The target is a SecY-interacting protein from Oceanospirillaceae, and the starting design is a nanobody that meets it mainly through its CDR3 loop. The structures here are computed, not measured, so every effect on binding is a prediction.

Target sequence: MTQSASTAQALDRFIDRVLEHQLQQAGRLPLIAFDTQWRSDCYQSEADAGTPTQWRPVRQADISDLFERIGLALEQPIHPDIVTFYSRYWSDPLPALHQSDRLTLLQLWNPEDGERLRSNLLGHALMKTRQKQPLTLFFATTEPDDMFISLNNNDGSVWLEAPGKKPLRKIADSLTAFLDALQPDTLQDQE

Starting nanobody: QVQLVESGGGLVQAGDSLRLSCAASGRMGGVLALGWFRQAPGKERERVASISTSGGSTDYADSVKGRFTISRDNAKRTLYLQMNTLKPEDTAVYYCAAMYFLFYDYWGQGTQVTVSS

Co-folded model of the target and the binder:
């Protein structure tokens, strides 16, 4: 399974901007209800079930075969940028701005979340195949109109898409370039 | 995972109003949208209304615009569908659903709404 050093470094830079922005705007890390049945390394401390605790994005420590399994099911390898994007950090979804447009970067909270992502990526890929469109792999959602942002698996270019349609327009040459152009937005507390 | 339980369905006359509720429990973090769907006998399930969790943005099927309103109460972890000026065509099982990535993967059991002439 191949990863991307340039995307890893861009992610690290973006996460640094997220954390700096969060501390500047809110003075603390975001809060989320502690869920004993949905554990994550993102929690900064243990808490009683259902009570707020701080969280942040953290590096994944374990090696996963998630994207190897996705690639086998799709009969083609998954682009290293997507593998790196979902495999480098545990995190809740991250709000961001691209050229003043709001978006939400998808991330994985824990290993079980990875199986949910696998199911969704496979469903998306099968729809693209049935519609004779190129394989794209989503990694962010946008507002308005419930559009999403995807990576073309062949060349790594980044596109705006709407459900059921071919990609609408190219927005970056690579995931690395896209991530380096992002501005963080403030993480809201989750109860 | 998130669990969703619908309530508030029933038998009503054309022109009446109903409010459906969807109680959410379990993990809500990572849910990007909540939605109401319906399925009439012999028809495919269709989206009725949706609301994003990040911005509160709403969307409606054309057949219900101006008559139905989706809303949520985050403190009570409850999603609502206010259905006004009901028509026999609104007869269906109504489902609450949650979207984590691009698809609505988590569904309630449904609540029946029947609108008689």
């Amino acid at each position: 399974m191949t990863q991307s050093a340039s995307t890893a470094q861009a992610l690290d830079r973006f996460i640094d901007r997220v954390l700096e922005h969060q501390l500047q705007q809110a003075g603390r890390l975001p809060l989320i209800a502690f869920d004993t049945q949905w554990r994550s390394d993102c929690y900064q401390s243990e808490a009683d079930a259902g009570t707020p605790t701080q969280w942040r994005p953290v590096r994944q420590a374990d090696i996963s075969d998630l994207f190897e399994r996705i690639g086998l099911a799709l009969e083609q390898p998954i682009h290293p940028d997507i593998v790196t994007f979902y495999s480098r950090y545990w995190s809740d979804p991250l709000p961001a701005l691209h050229q003043s447009d709001r978006l939400t970067l998808l991330q994985l909270w824990n290993p079980e979340d990875g199986e949910r992502l696998r199911s969704n990526l496979l469903g998306h890929a099968l729809m693209k195949t049935r519609q004779k469109q190129p394989l794209t792999l989503f990694f962010a959602t946008t507002e308005p109109d419930d559009m999403f942002i995807s990576l073309n698996n062949n060349d790594g270019s980044v596109w705006l898409e709407a459900p059921g349609k071919k990609p609408l327009r190219k927005i970056a040459d690579s995931l690395t370039a896209f991530l380096d152009a992002l501005q963080p937005d403030t993480l809201q507390d989750q109860e | 995972q998130v669990q969703l339980v619908e309530s508030g369905g029933g038998l009503v006359q054309a022109g009446d109003s109903l409010r459906l509720s969807c109680a959410a429990s379990g993990r809500m973090g990572g849910v990007l949208a909540l939605g109401w769907f319906r399925q009439a006998p012999g028809k495919e399930r269709e989206r009725v209304a949706s609301i994003s969790t990040s911005g509160g943005s709403t969307d409606y099927a054309d057949s219900v615009k101006g008559r139905f309103t989706i809303s949520r109460d985050n403190a009570k972890r409850t999603l609502y569908l206010q259905m006004n000026t009901l028509k026999p065509e609104d007869t269906a099982v109504y489902y609450c659903a949650a979207m984590y990535f691009l698809f609505y993967d988590y569904w309630g059991q449904g609540t029946q709404v029947t609108v008689s002439s």

Numbering runs sequentially along each chain, not by an antibody scheme. Target residues are always labelled as such, and all others belong to the nanobody.

In CDR3, Phe101 sits among target Leu106, Leu108, Arg116, Leu117, Asn120 and Phe138. Asp105 and the backbones of Leu102 and Phe103 hydrogen-bond to target Asn120. CDR1 rests against target Trp38 and Pro93, while CDR2 meets an acidic target loop running from Glu143 to Asp146.

Each mutant is built on the baseline, the best design so far, and compared with it. Its mutations carry forward only if it becomes the new baseline.

Q: What happens with isoleucine in place of Leu32 in CDR1 and leucine in place of Phe103 in CDR3?

A: Predicted affinity falls. Residue 32 trades target Pro93 for target Leu106 and Thr141. Leu103 keeps the backbone bond to target Asn120 but no longer covers target Gly123 and His124. That helix surface may prefer a broad ring, though either mutation could be responsible.

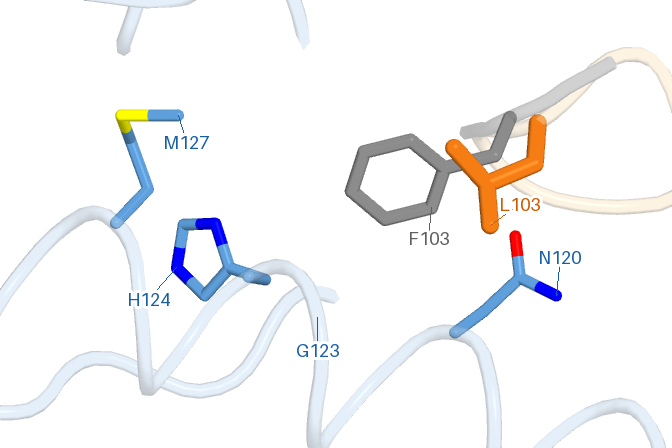
Leucine in place of Phe103 near target Asn120, Gly123 and His124, with the old side chain gray, the new one orange and target residues blue. Throughout, dashed lines are the polar contacts of just the one model drawn; only those that persist from model to model count as bonds in the text.

Q: What about phenylalanine in place of Tyr100 and tyrosine in place of Phe103, both in CDR3?

A: Predicted affinity is lower. Residue 100 still lies against target Arg116. Tyr103 loses contact with target Gly123, and neither its backbone nor that of Leu102 still bonds to target Asn120. The added hydroxyl may unseat the loop, but its effect is not isolated.

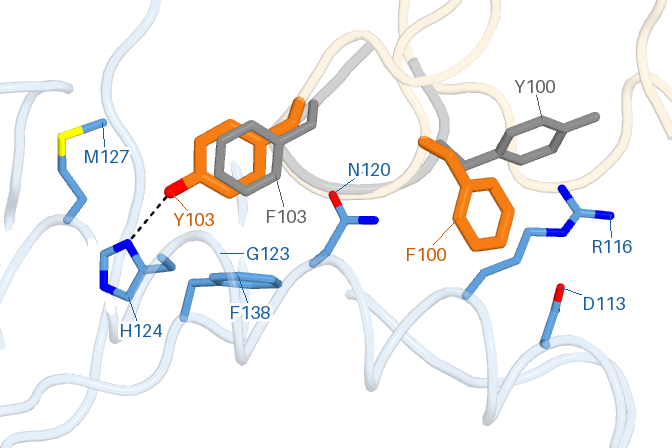
Phenylalanine in place of Tyr100 and tyrosine in place of Phe103, near target Arg116, Asn120 and His124.

Q: How does the design fare with threonine in place of Gly29 in CDR1 and lysine in place of Met99 in CDR3?

A: Predicted affinity rises, and this mutant becomes the baseline. Gly29 only grazes target Asp92, whereas Thr29 nestles against target Ile32, Trp38 and Trp109. Met99 has no consistent partner, but positively charged Lys99 forms a salt bridge with target Asp145 and bonds to its backbone. Either gain, or both, could explain the result.

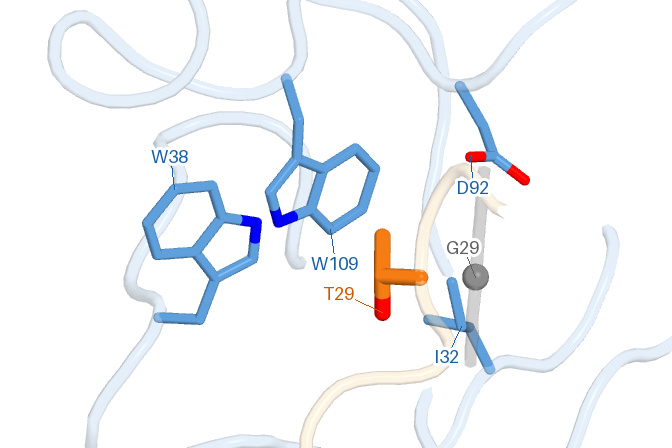
Threonine in place of Gly29, near target Ile32, Trp38, Asp92 and Trp109.

Q: What does threonine in place of Arg27 do in CDR1?

A: Predicted affinity is about the same, so Arg27 stays. A hydrogen bond to the backbone of target Gln37 gives way to one with target Asp35, while contact with target Trp38 persists. The exchange looks roughly even, although Ser50 also loses a bond to target Asp145.

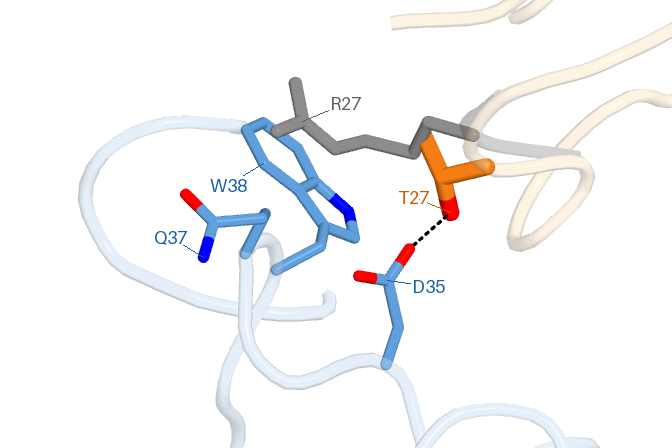
Threonine in place of Arg27, near target Asp35, Gln37 and Trp38.

Q: What follows from alanine in place of Ser54 and serine in place of Gly55 in CDR2?

A: This mutant has lower predicted affinity. Residue 54 hardly meets the target in either form. Ser55 bonds to target Glu143, but the backbone bond that glycine makes there is gone, and Ser57 loses contact with target Pro144. Glycine may permit a loop shape that serine resists.

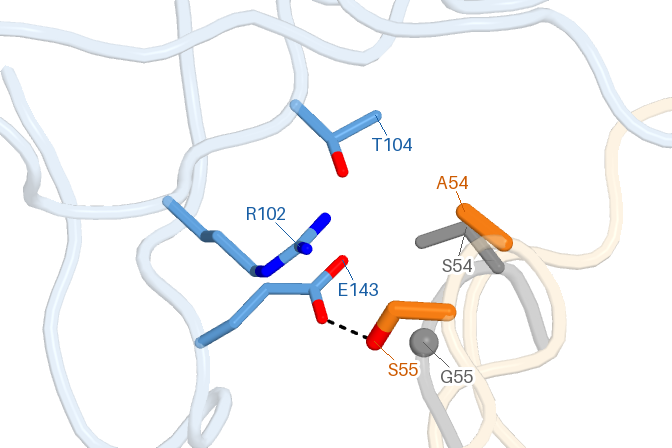
Alanine in place of Ser54 and serine in place of Gly55, near target Arg102, Thr104 and Glu143.

Q: What if CDR1 has phenylalanine in place of Thr29 and CDR3 has threonine in place of Phe101?

A: Predicted affinity falls sharply. Phe29 finds no lasting contact, and of the pocket around Phe101, the smaller threonine reaches only target Leu106. The whole nanobody shifts on the target. Losing packing in both loops probably unseats it.

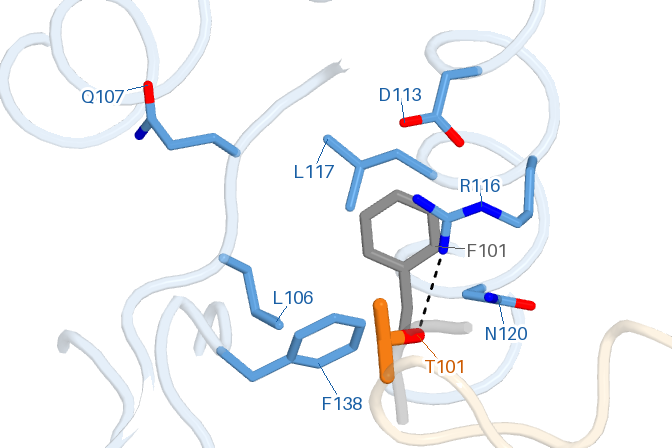
Threonine in place of Phe101, near target Leu106, Arg116, Leu117 and Phe138.

Q: What is the effect of serine in place of Asp105 in CDR3?

A: Predicted affinity is lower. The hydrogen bond to target Asn120 disappears, perhaps because serine is too short to reach. Farther away, Lys99 loses its bond to the backbone of target Asp145.

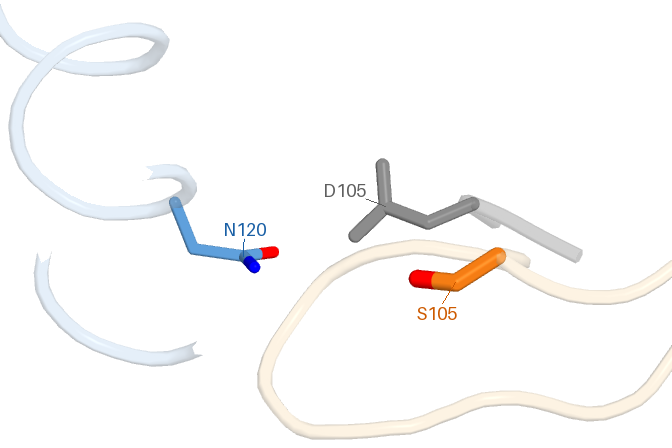
Serine in place of Asp105, beside target Asn120.

Q: And threonine in place of Tyr104, also in CDR3?

A: A large fall in predicted affinity follows. Tyr104 hydrogen-bonds to target Asp145, while threonine has no stable partner. The Lys99 salt bridge to that aspartate goes too, suggesting that the long aromatic side chain helps organize this patch.

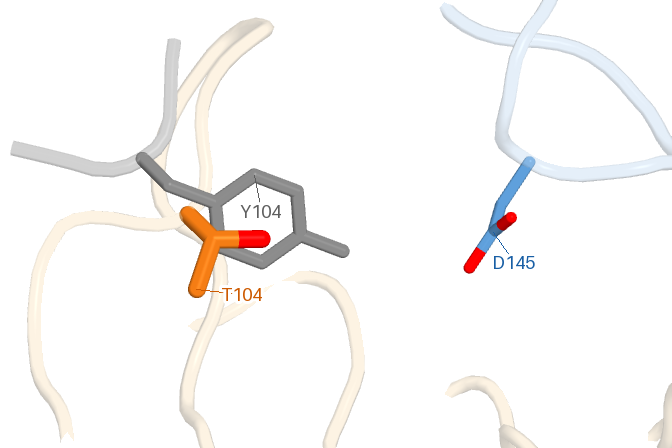
Threonine in place of Tyr104, beside target Asp145.

Q: What happens with tyrosine in place of Phe101 in CDR3?

A: Predicted affinity is higher, and Tyr101 joins the baseline. The ring keeps its neighbors except target Leu108, and hydrogen bonds appear to target Asp113 and the backbone of target Gln107. This largely nonpolar pocket seems to offer polar partners just where a hydroxyl can use them.

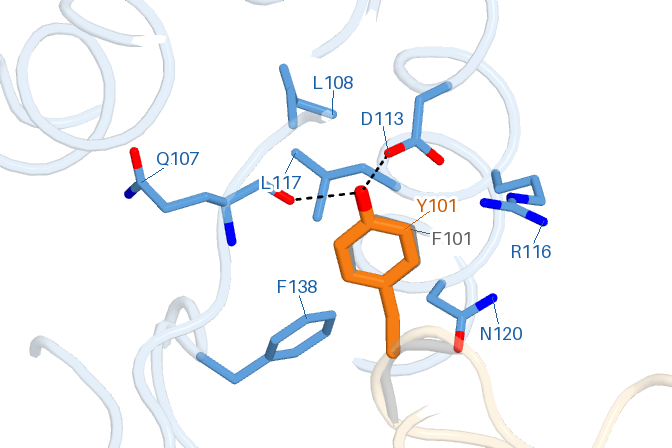
Tyrosine in place of Phe101, near target Gln107, Asp113, Leu117 and Phe138.

Q: How does serine in place of Gly55 in CDR2 fare alone?

A: Predicted affinity is much lower. Ser55 and Ser54 both bond to target Glu143, but the backbones of residues 55 and 57 no longer do. The new bonds apparently cannot make up for the close backbone fit that glycine allows.

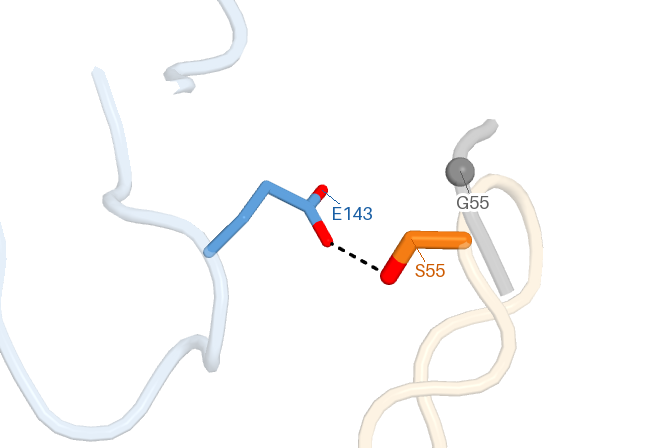
Serine in place of Gly55, beside target Glu143.

Q: What about leucine in place of Ser50 in CDR2?

A: Predicted affinity falls. Leucine touches target Asp145 but cannot hydrogen-bond to it as serine does, and the Gly55 and Ser57 backbones let go of target Glu143. A larger, greasy side chain probably suits this charged loop poorly.

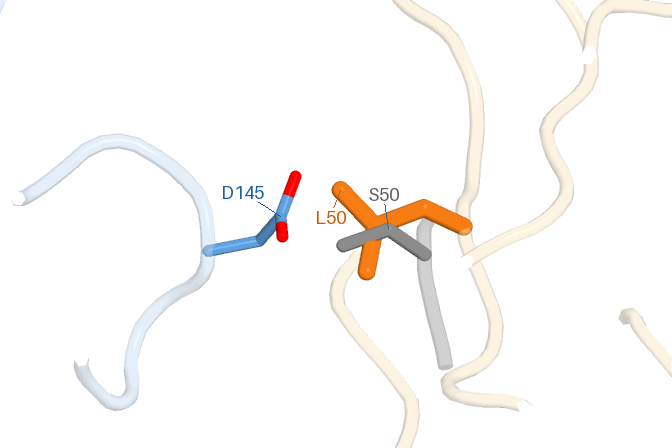
Leucine in place of Ser50, beside target Asp145.

Q: What comes of glutamate in place of Ser54 in CDR2 and tryptophan in place of Tyr100 in CDR3?

A: The pair leaves predicted affinity far lower. Residue 54 exchanges a hydrogen bond with target Thr104 for contact with target Pro95 and Gln188, and CDR2's backbone bonds to target Glu143 vanish. Residue 100 stays against target Arg116. Added negative charge near the acidic loop is a plausible cause, but tryptophan may contribute.

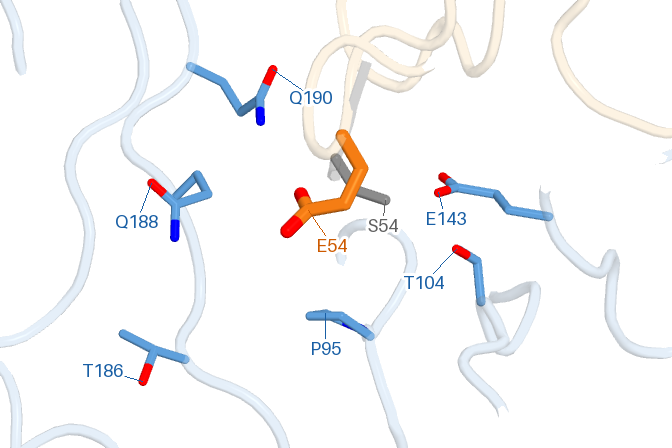
Glutamate in place of Ser54, near target Pro95, Thr104, Glu143 and Gln188.

Q: With Tyr101 now present, what does serine in place of Asp105 do?

A: Predicted affinity falls steeply. The bond to target Asn120 is again lost. Tyr101 also gives up its bond to target Gln107 and its packing against target Asp113, so Asp105 may help hold CDR3 in position.

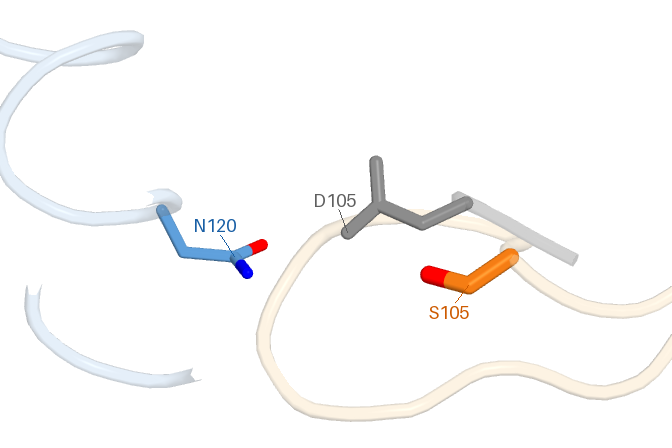
Serine in place of Asp105, shown with target Asn120.

Q: What if CDR2 carries tyrosine in place of Ser57?

A: Predicted affinity is far lower. Serine bonds to target Glu143 and lies against target Pro144, but tyrosine leaves both for target Arg102. Gly55 loses its backbone bond as well. The ring is probably too bulky to sit where serine does.

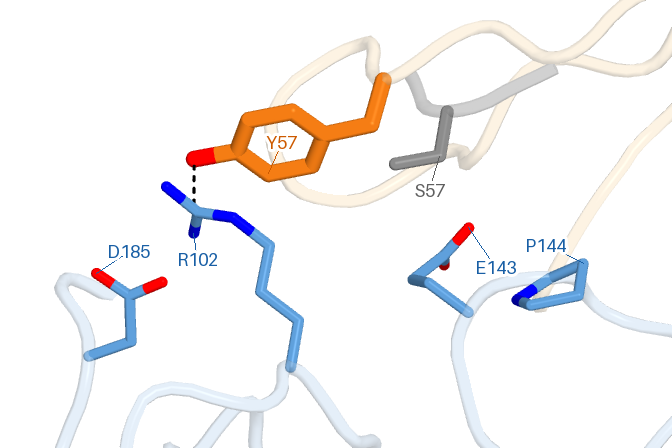
Tyrosine in place of Ser57, near target Arg102, Glu143 and Pro144.

Q: How about threonine in place of Ser52 and serine in place of Asp59, both in CDR2?

A: Predicted affinity rises, and both mutations enter the baseline. Thr52 keeps the bond to target Glu143 and adds packing along target Glu143, Pro144 and Asp145. Ser59 replaces a like-charge encounter with target Asp146 with a hydrogen bond, and framework Arg47 gains a salt bridge to that aspartate. Closer packing and less repulsion may both help.

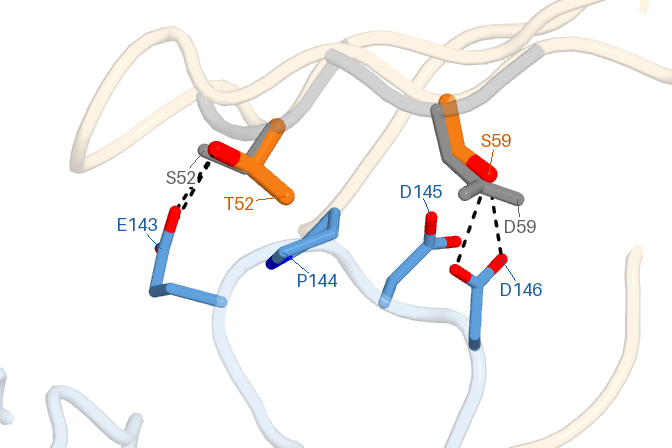
Threonine in place of Ser52 and serine in place of Asp59, along target Glu143 to Asp146.

Q: What does arginine in place of Lys99 do in CDR3?

A: Predicted affinity is essentially unchanged, and Lys99 remains. Arginine keeps the salt bridge with target Asp145 and reaches target Thr141, but drops the bond to the aspartate's backbone. Positive charge seems to matter more here than exact shape.

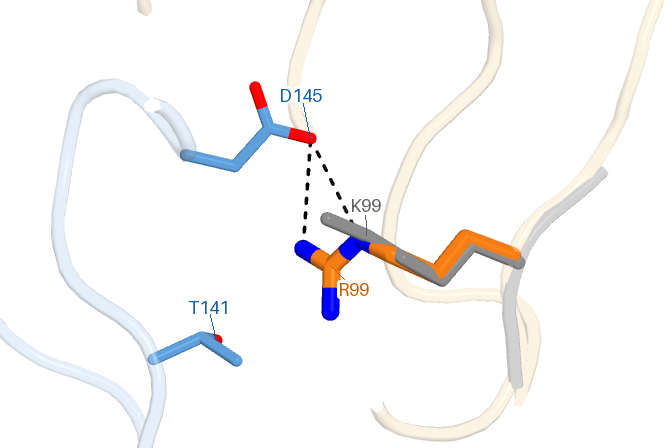
Arginine in place of Lys99, near target Thr141 and Asp145.

Q: What happens in CDR2 with alanine in place of Ser57 and valine in place of Ser59?

A: Predicted affinity holds about level, so the baseline stands. The serines' hydrogen bonds and the Arg47 salt bridge go, but Ala57 bonds to target Glu143 through its backbone, and Val59 rests against target Pro144 and Asp146. These contacts, with a new bond from Ser54 to target Glu143, may compensate.

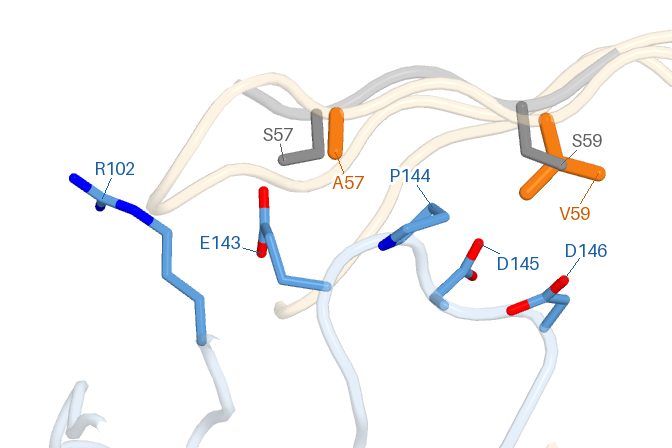
Alanine in place of Ser57 and valine in place of Ser59, near target Arg102, Glu143, Pro144 and Asp146.

Q: What about valine in place of Thr52 in CDR2 and tryptophan in place of Tyr101 in CDR3?

A: Predicted affinity falls a long way. Valine preserves threonine's packing but lacks the hydroxyl that bonds to target Glu143. Tryptophan stays in the pocket yet loses contact with target Phe138 and the bonds to target Gln107 and Asp113. Lost hydrogen bonds at either site could account for the fall.

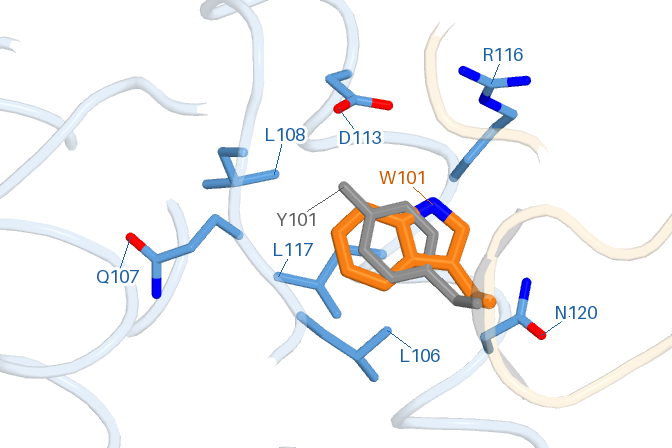
Tryptophan in place of Tyr101, near target Leu106, Gln107, Asp113 and Arg116.

The best design overall carries Thr29, Thr52, Ser59, Lys99 and Tyr101. Its predicted affinity is far higher than that of the starting nanobody, and its interface is modelled with confidence.

Final nanobody: QVQLVESGGGLVQAGDSLRLSCAASGRMTGVLALGWFRQAPGKERERVASITTSGGSTSYADSVKGRFTISRDNAKRTLYLQMNTLKPEDTAVYYCAAKYYLFYDYWGQGTQVTVSS

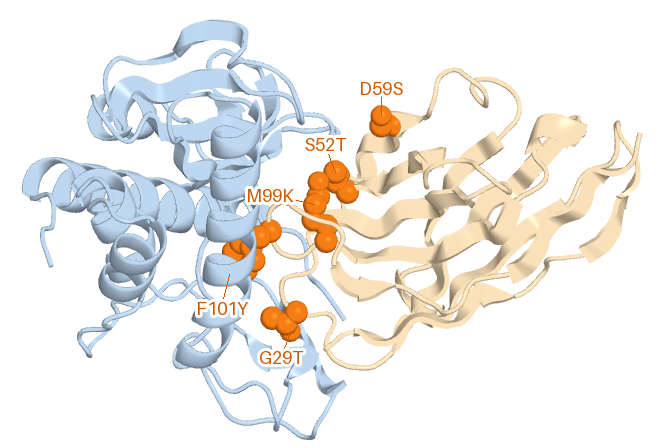
The whole final complex, with the target pale blue, the nanobody pale orange and side chains that differ from the start as orange spheres.

The predictions favor a binder anchored by CDR3. Position 101 does best with tyrosine, which both fills the pocket and bonds to target Gln107 and Asp113. Leu102, Phe103 and Asp105 hold the target helix around Asn120. In CDR1, a compact threonine at 29 appears to suit the patch around target Trp38 and Trp109.

Along the target's acidic loop, the predictions favor positive charge at 99, hydroxyl-bearing side chains at 50, 52 and 104, glycine at 55, and small uncharged residues at 57 and 59. They argue against bulk at 50 or 57 and shorter side chains at 104 or 105. Less firmly, because the evidence comes from paired mutations, they also disfavor acidic residues in CDR2, replacing Phe103, and a side chain at 101 that is much smaller or larger than tyrosine.